Engineer: The target is a CheC-like domain-containing protein from Thermococcus: MRRVNLVRELLEIALRESLAKIDPSGKMELSEFRVISSSDLVIEGLLEGVSLVGFAIGEGPELIMAFDFENSSAIVSRLLKLKKTGILETYDIRDLMESLLREMGNVIAGQFASRLSNIMGYDLLPSVPFPIKTVDQLERILNFLGGGKRLPVFVGLVHDDHGSNLDVYIIPSAGFIEKLAEHPEPFRRTFRRSRGVEYAR

The starting binder is a nanobody: QVQLQESGGGLVQPGGSLRLSCAASGSVSSILEMGWYRQAPGKQRELVAAIDRDGTTSYADSVKGRFTISRDNAKNTVYLQMNSLKPEDTAVYYCTALTNDNYEEYWGQGTQVTVSS

In silico complex, binder last:
Amino acid sequence: MRRVNLVRELLEIALRESLAKIDPSGKMELSEFRVISSSDLVIEGLLEGVSLVGFAIGEGPELIMAFDFENSSAIVSRLLKLKKTGILETYDIRDLMESLLREMGNVIAGQFASRLSNIMGYDLLPSVPFPIKTVDQLERILNFLGGGKRLPVFVGLVHDDHGSNLDVYIIPSAGFIEKLAEHPEPFRRTFRRSRGVEYAR
Amino acid sequence: QVQLQESGGGLVQPGGSLRLSCAASGSVSSILEMGWYRQAPGKQRELVAAIDRDGTTSYADSVKGRFTISRDNAKNTVYLQMNSLKPEDTAVYYCTALTNDNYEEYWGQGTQVTVSS
């Protein structure tokens, strides 16, 4: 779909630029950015369980970002090993993973919200983090954002040099998708104006 | 904190009608969406209908055209009008609310709906 692909490109660029701002050395990179349906995300939650940390961006909200560690992350593997040897209790692992996701997610969501604010020309502030712990909760959030209709869910895979591989879910509300799609080039024009102003001086 | 109080369940004949009500109290300004789940014996619960602050409604395919959700904003109450009831609609119906405080769901105590001759 042309409109969804336009939104995907805008959100991917915003995320890449956010990561570059956070880590100019390039050790935190976006290696994959794809689209799934909200139905696919619910199916994943039914099969694998739900353990996400979310951030609402904007007052509506305009979108939700949610974070989880990829199963292959070195951090997850290390924590599971410590649990197996009896060094950590079961709930300690889940609490520690949630705490790390809150910290990493806060930094990424904050910068992403800032870049979206510049693109849209109005303040889009991030919330404090909130856990998404059940498929029922996830389904209700998706139903609310979509007004009862399926939504595109944008999925990024973020790698860092510590092996903290993250799945990043970006879920715009149905209304915000329309706003993003109506302005297909504001992101490119914003970056072009910024670079042009710096060079002209 | 949101509290939900359901009413209106009961026994009804096939083809009959029933109206459920759910009154919200407490932090009602935090509510983003209210709705109804149902759970029949031995089955998973399912989202039946929902209505958000803007009045946007959604329905499960199994109840479209027969059930109508509506909201009275002045009373912080949602209604589920259930028409053309079938034995398959027999379940415990739970009122729910999704809030903007941690995106938590709040649940009522449930009300039994039985469709039987």
């Amino acid at each position: 779909m042309r409109r969804v692909n336009l939104v995907r490109e805008l959100l991917e660029i915003a995320l890449r630029e956010s990561l570059a701002k956070i880590d100019p050395s390039g050790k935190m990179e976006l290696s994959e950015f794809r689209v799934i349906s909200s139905s696919d995300l619910v199916i994943e939650g039914l099969l694998e369980g739900v353990s996400l940390v979310g951030f609402a961006i904007g007052e509506g909200p305009e979108l939700i970002m949610a974070f989880d560690f990829e199963n292959s992350s070195a951090i997850v593997s290390r924590l599971l090993k410590l649990k197996k040897t009896g060094i950590l209790e079961t709930y300690d692992i889940r609490d520690l993973m949630e705490s790390l996701l809150r910290e990493m997610g806060n930094v990424i969501a904050g910068q992403f919200a800032s870049r979206l604010s510049n693109i849209m020309g109005y303040d889009l502030l991030p919330s404090v983090p909130f856990p998404i712990k059940t498929v029922d909760q996830l389904e209700r959030i998706l139903n609310f954002l979509g007004g009862g209709k399926r939504l595109p869910v944008f999925v990024g895979l973020v790698h860092d040099d510590h092996g903290s591989n993250l799945d990043v879910y970006i879920i715009p509300s149905a209304g915000f998708i329309e706003k993003l799609a109506e302005h297909p080039e504001p992101f490119r024009r914003t970056f072009r104006r910024s670079r042009g102003v710096e060079y002209a001086r | 904190q949101v509290q939900l109080q359901e009413s209106g369940g009961g026994l009804v004949q096939p083809g009959g009608s029933l109206r459920l009500s759910c009154a919200a109290s407490g932090s009602v300004s935090s509510i983003l969406e209210m709705g109804w789940y149902r759970q029949a014996p031995g089955k998973q619960r399912e989202l039946v209908a929902a209505i958000d602050r803007d009045g946007t409604t959604s329905y499960a395919d199994s109840v479209k055209g027969r059930f109508t959700i509506s909201r009275d904003n002045a009373k912080n109450t949602v209604y589920l009008q259930m028409n053309s009831l079938k034995p398959e609609d027999t379940a415990v119906y739970y009122c729910t609310a999704l809030t903007n405080d941690n995106y938590e769901e709040y649940w009522g105590q449930g009300t039994q709906v039985t469709v039987s001759s």

Where do they meet?

Analyst: Mainly along a target helical stretch from Asp136 to Phe144, with Ile64 and Phe130 on nearby strands and Gly147 and Gly148 in a loop. All three CDRs and some framework residues take part. Numbering is sequential along each chain, not an antibody scheme. Every structure and binding change here is a computational prediction, not an observation.

Engineer: Each trial mutates the best binder so far, the reference. What about G35W+S58F? Binder Gly35 grazes target Arg140, while Ser58 hydrogen-bonds to target Asn143 and lies against Gly148.

Analyst: That is a much poorer predicted binder, with no reliable pose. Two large rings may crowd spaces suited to small residues.

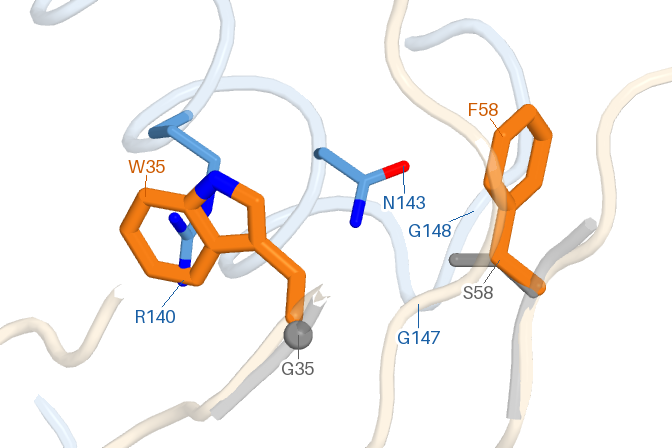
G35W+S58F overlaid on the reference pose near target Arg140, Asn143, Gly147 and Gly148, with old side chains gray, new ones orange and target residues blue. Each close-up shows one of several predicted models, with close polar atoms joined by dashes; a bond that most other predictions lack is treated as absent in the text.

Engineer: And S58K+L98Y? Besides Ser58, this replaces Leu98 in CDR3, which rests against target Arg140, Ile141 and Phe144.

Analyst: Predicted binding is far poorer, and the placement is uncertain. Lysine may be too long for the serine's bond, or tyrosine too bulky for the leucine's space.

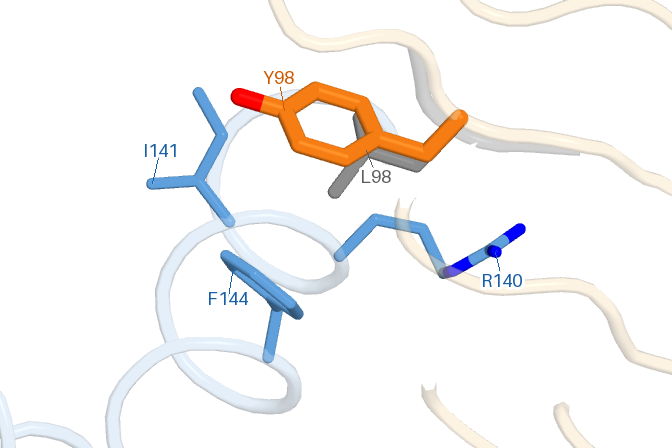
L98Y overlaid on the reference pose, with target Arg140, Ile141 and Phe144.

Engineer: What does T96W do? Binder Thr96 hydrogen-bonds to target Arg140.

Analyst: Alone, it makes a much poorer predicted binder with no dependable pose. Tryptophan removes the hydroxyl and probably crowds the arginine.

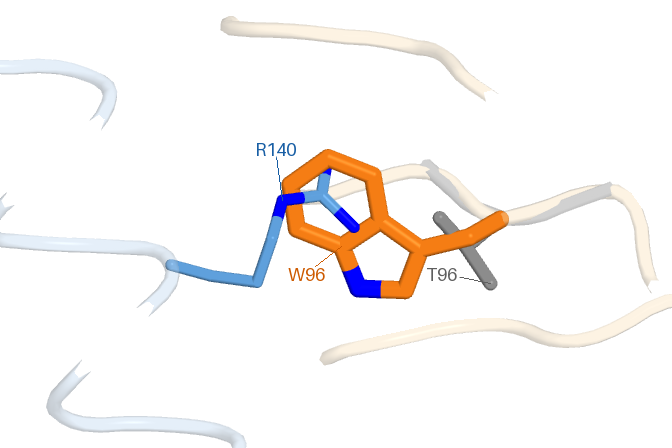
T96W overlaid on the reference pose beside target Arg140.

Engineer: How about M34T? Met34 in CDR1 only brushes target Arg140.

Analyst: This is a better predicted binder and becomes the reference. Thr34 is just as peripheral, but binder Tyr103 gains contact with target Pro61. Position 34 usually faces a nanobody's core, so the effect may be indirect.

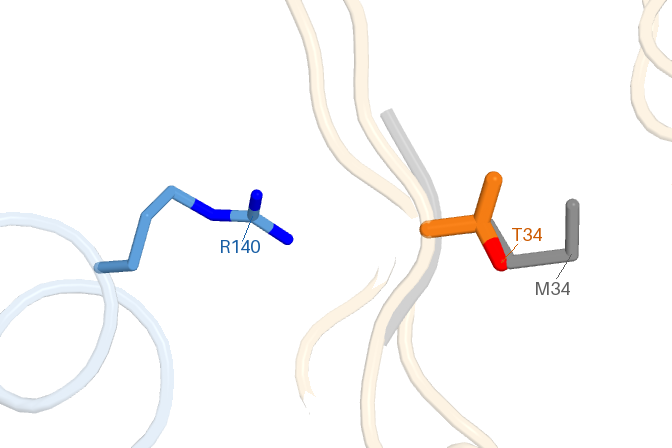
M34T with target Arg140.

Engineer: Next is Y103G+E105D. Binder Tyr103 lies against target Ala56, Pro61, Ile64, Phe130 and Ile141, with a backbone hydrogen bond to Gln137. Binder Glu105 forms a salt bridge with Arg140.

Analyst: The pair gives a far poorer predicted binder that finds no convincing position. Glycine would leave that hydrophobic patch unfilled, though the two effects aren't separated.

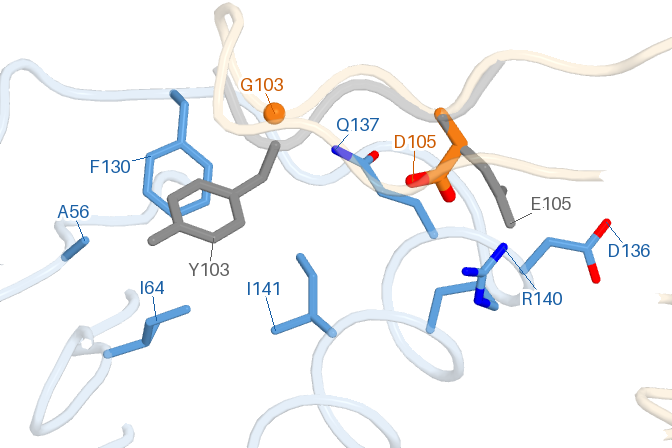
Y103G+E105D overlaid on the reference pose, with target Ile64, Phe130, Gln137, Arg140 and Ile141.

Engineer: What about L32W+T96Y? Leu32 in CDR1 touches target Phe144, and Thr96 bonds to Arg140.

Analyst: Predicted binding is much poorer, with the pose unresolved. A ring at 96 may crowd the arginine, as suspected for tryptophan, so this says little about position 32.

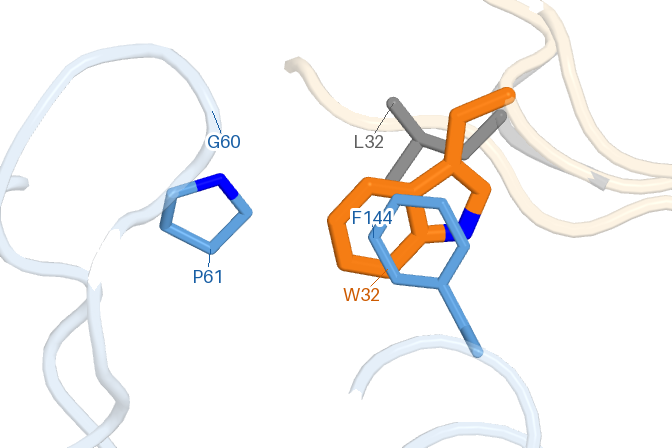
L32W overlaid on the reference pose near target Gly60, Pro61 and Phe144.

Engineer: And Y103F, removing just the hydroxyl from the tyrosine on the target's hydrophobic patch?

Analyst: It is a far poorer predicted binder, without a trustworthy pose. The contacts don't explain this, since the tyrosine's hydrogen bond to target Gln137 is a backbone one.

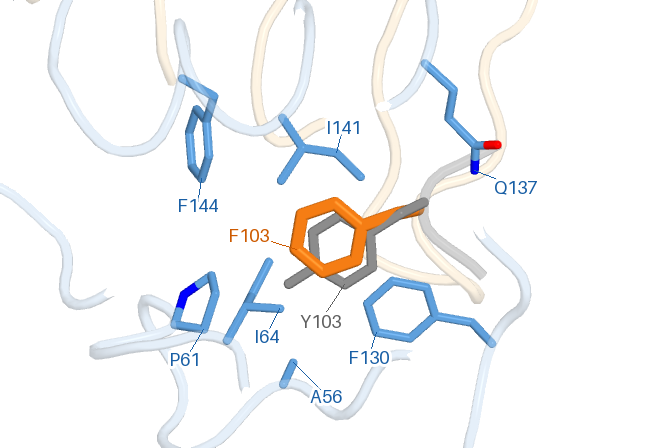
Y103F with target Pro61, Ile64, Phe130, Gln137 and Ile141.

Engineer: What of E33S+Y103M, changing that tyrosine again? Binder Glu33 has a salt bridge and backbone hydrogen bond to target Arg140, bonds to Asn143 and touches Phe144.

Analyst: Together they make a better predicted binder, our new reference. Ser33 keeps the backbone bond and Phe144 contact, trading the salt bridge for a hydrogen bond to Arg140 and losing Asn143. Met103 covers target Pro61, Ile64, Phe130, Ile141 and Phe144, but loses Ala56 and the Gln137 bond. A bond from binder Tyr37 to target Glu139 also goes. Flexible methionine may mould to the patch, though neither mutation can take sole credit.

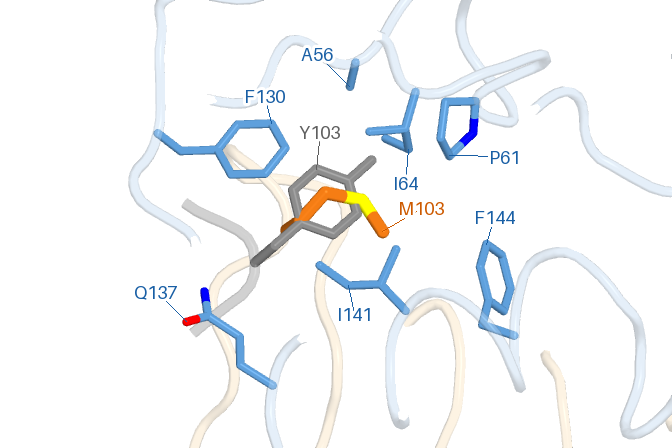
Y103M with target Pro61, Ile64, Phe130, Ile141 and Phe144.

Engineer: Now L98W+E105W? Binder Leu98 contacts target Arg140 and Phe144, and Glu105 still pairs with Arg140.

Analyst: The result is a much poorer predicted binder with no settled placement. Two tryptophans probably overfill the space around the arginine.

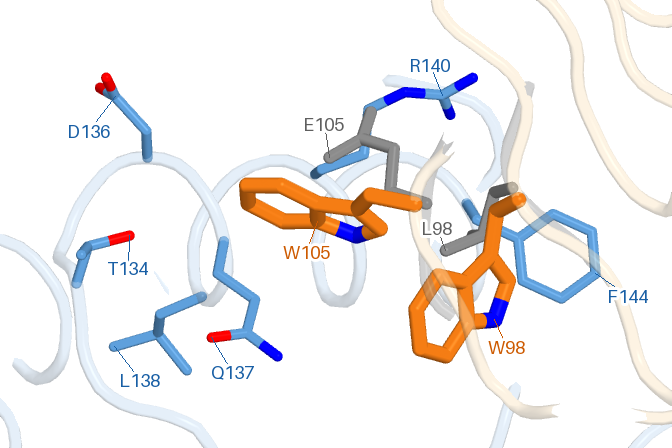
L98W+E105W overlaid on the reference pose, with target Asp136, Gln137, Arg140 and Phe144.

Engineer: And D101E+E105D? Binder Asp101 has no lasting target contact, and Glu105 has that salt bridge.

Analyst: This one is a better predicted binder and is carried forward. Glu101 makes no stable contact either, and Asp105 leaves target Arg140 to rest against Gln137. Binder Tyr37 regains its bond to Glu139, and Trp107 meets Asp136. Binder Met103 gains a backbone bond to Gln137 while leaving Phe144. CDR3 may sit more comfortably, through either mutation. The salt bridge appears dispensable, which points toward glycine as the problem in Y103G+E105D.

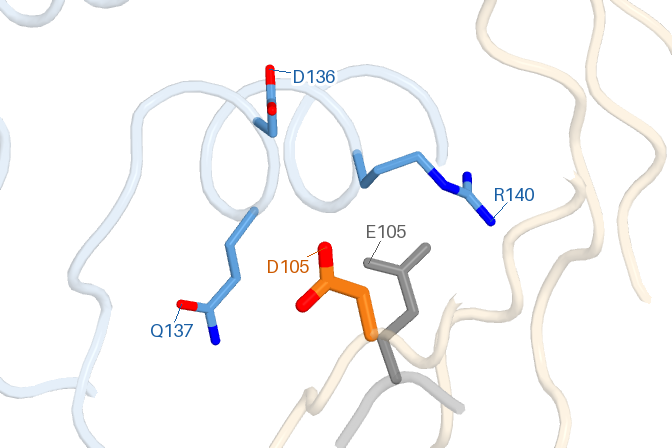
E105D with target Asp136, Gln137 and Arg140.

Engineer: What about S58G+L98Y? Binder Ser58 bonds to target Asn143, and Leu98 touches Arg140, Ile141 and Phe144.

Analyst: It is a far poorer predicted binder, and its pose is unreliable. Glycine cannot make the serine's side-chain bond, and tyrosine may again be too large.

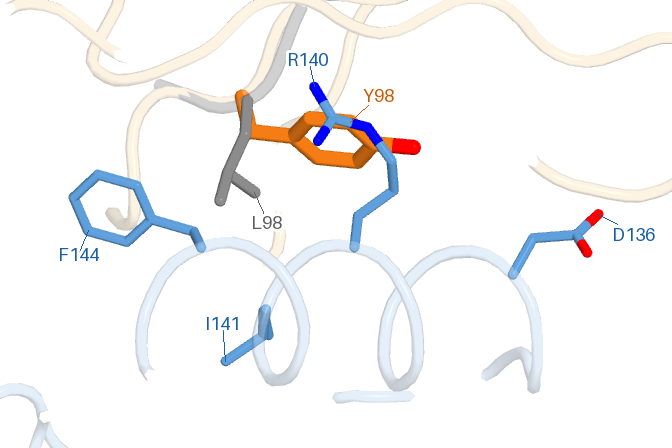
L98Y overlaid on the reference pose, with target Asp136, Arg140, Ile141 and Phe144.

Engineer: How does S33N+S58F fare? Binder Ser33 bonds to target Arg140 and touches Phe144, while Ser58 holds Asn143.

Analyst: Predicted binding becomes much poorer. Asn33 keeps a hydrogen bond to Arg140 and the Phe144 contact, but loses the backbone bond. Phe58 lies against target Gly147 and Gly148 without bonding to Asn143, and binder Tyr37 lets go of Glu139. The added packing apparently cannot replace those polar links.

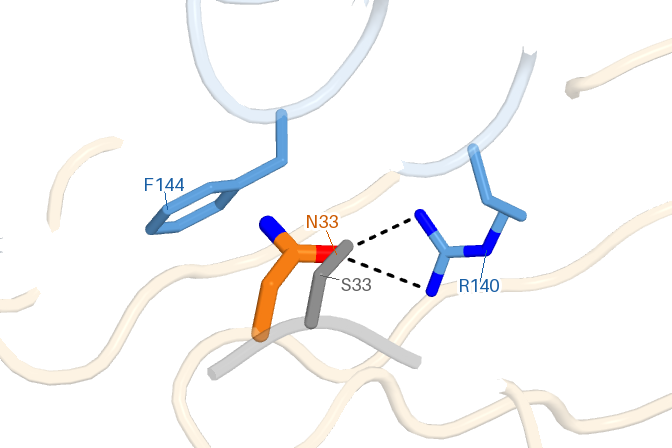
S33N with target Arg140 and Phe144.

Engineer: And L32W+T56L? Binder Leu32 touches target Phe144, and Thr56 in CDR2 touches target Gly147.

Analyst: They yield a much poorer predicted binder that cannot be placed with confidence. Either larger side chain might disturb the fit.

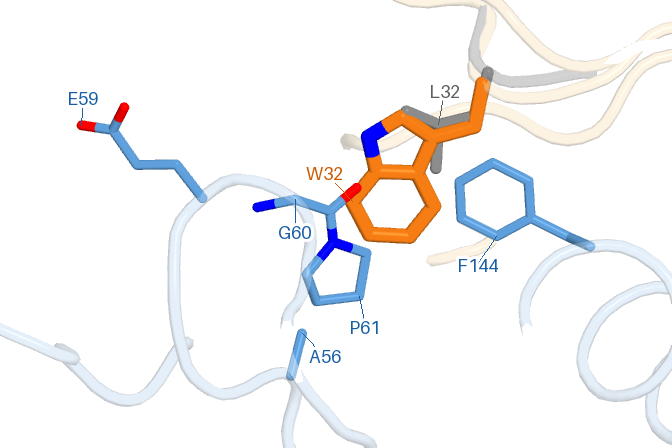
L32W with target Glu59, Gly60, Pro61 and Phe144.

Engineer: What about N102D? Asn102 in CDR3 rests on target Phe130.

Analyst: That alone gives a far poorer predicted binder. Asp102 only skims target Val128, Phe130 and Gln137, although binder Asp105 gains a salt bridge to Arg140. A negative charge is probably unwelcome beside this hydrophobic surface.

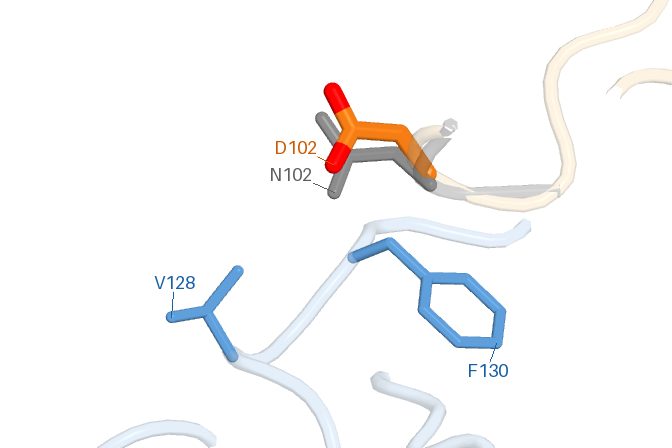
N102D with target Val128 and Phe130.

Engineer: And L32I+S58L, at the binder's contacts with target Phe144 and Asn143 respectively?

Analyst: Predicted binding is far poorer, with no credible pose. Leucine cannot make the serine's bond, a plausible thread through all the mutations at 58, although each has come with another change.

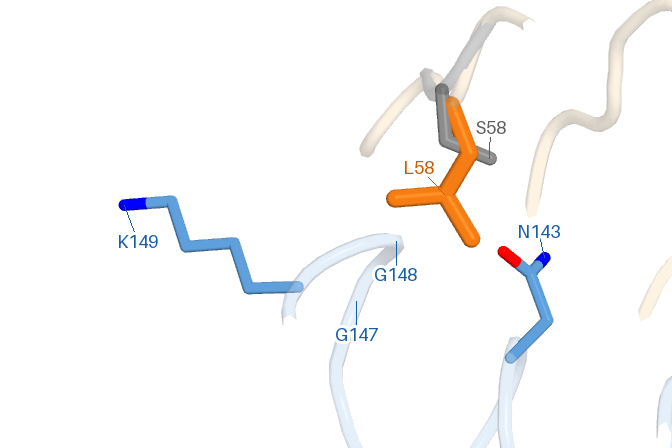
S58L overlaid on the reference pose, with target Asn143, Gly147, Gly148 and Lys149.

Engineer: What does T96Q+E104T do? Binder Thr96 bonds to target Arg140, and Glu104 grazes Gln137.

Analyst: It makes a much poorer predicted binder. Gln96 touches Arg140 without bonding, and Thr104 has no persistent contact. Binder Ser33 loses its bonds to Arg140, and Tyr37 its bond to Glu139. Binder Asp105 gains a salt bridge to the arginine and Trp107 leans on it, evidently without compensating. Threonine's short hydroxyl-bearing side chain may hold Arg140 in place.

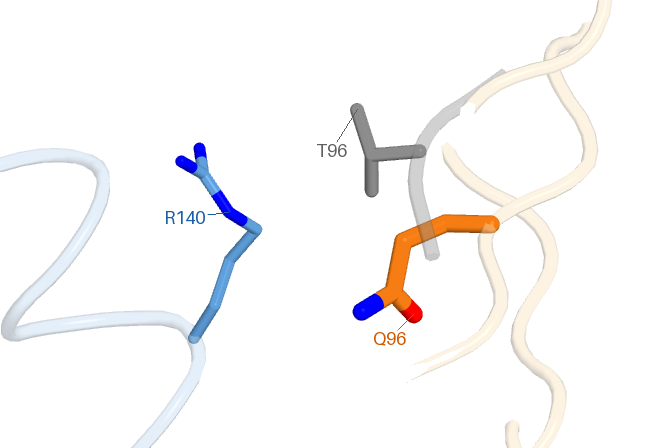
T96Q beside target Arg140.

Engineer: And A50Y+D105H? Binder Ala50 lightly touches target Arg140 and Asn143, and Asp105 rests against Gln137.

Analyst: This is a far poorer predicted binder, in a different pose. Tyr50 bonds to target Arg102 and contacts Val128 and Pro129. His105 bonds to the backbone of target Ala56, Gly58 and Leu125. The added bulk may prevent the original fit, so these contacts describe another arrangement altogether.

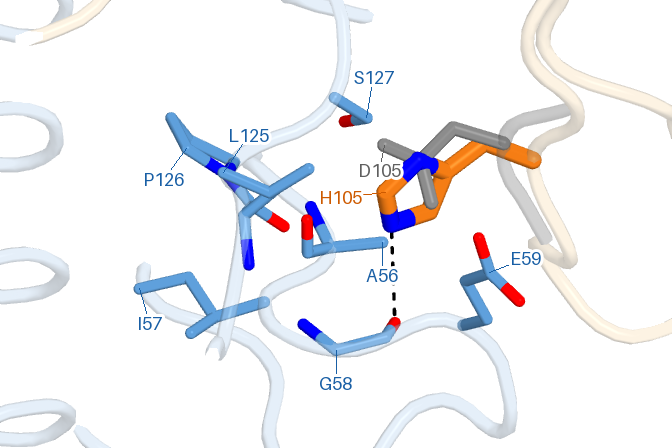
D105H with the old binder laid onto the new pose, near target Ala56, Gly58, Leu125 and Ser127.

Engineer: Which design is best overall?

Analyst: The one carrying E33S+M34T+D101E+Y103M+E105D, a far better predicted binder than the start, with a confidently modelled interface: QVQLQESGGGLVQPGGSLRLSCAASGSVSSILSTGWYRQAPGKQRELVAAIDRDGTTSYADSVKGRFTISRDNAKNTVYLQMNSLKPEDTAVYYCTALTNENMEDYWGQGTQVTVSS

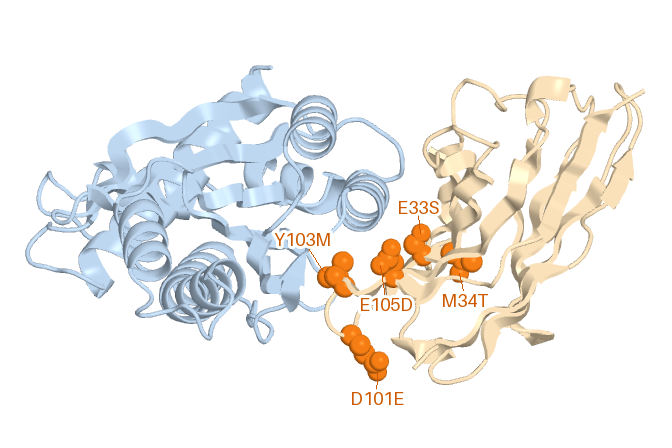
The final complex, with the target pale blue, the binder pale orange and side chains that differ from the start as orange spheres.

Engineer: So what does this target want?

Analyst: The predictions favor small hydroxyl-bearing residues against its helix, with binder Ser33 and Thr96 bonding to target Arg140, and Ser58 to Asn143. They favor moderate hydrophobic side chains too: binder Leu32 and Leu98 around target Phe144, and Met103 over Pro61, Ile64, Phe130 and Ile141. Binder Asn102 suits Phe130 better than its charged counterpart, and threonine is preferred to methionine at 34. In the framework, Tyr37, Arg45 and Trp107 engage target Asp136, though none is tested by mutation.

The predictions argue against new bulky rings around the helix, glycine or phenylalanine at binder position 103, and giving up hydrogen bonds to gain a salt bridge with Arg140. Most of these preferences rest on paired mutations, and the isolated evidence is at binder positions 34, 96, 102 and 103.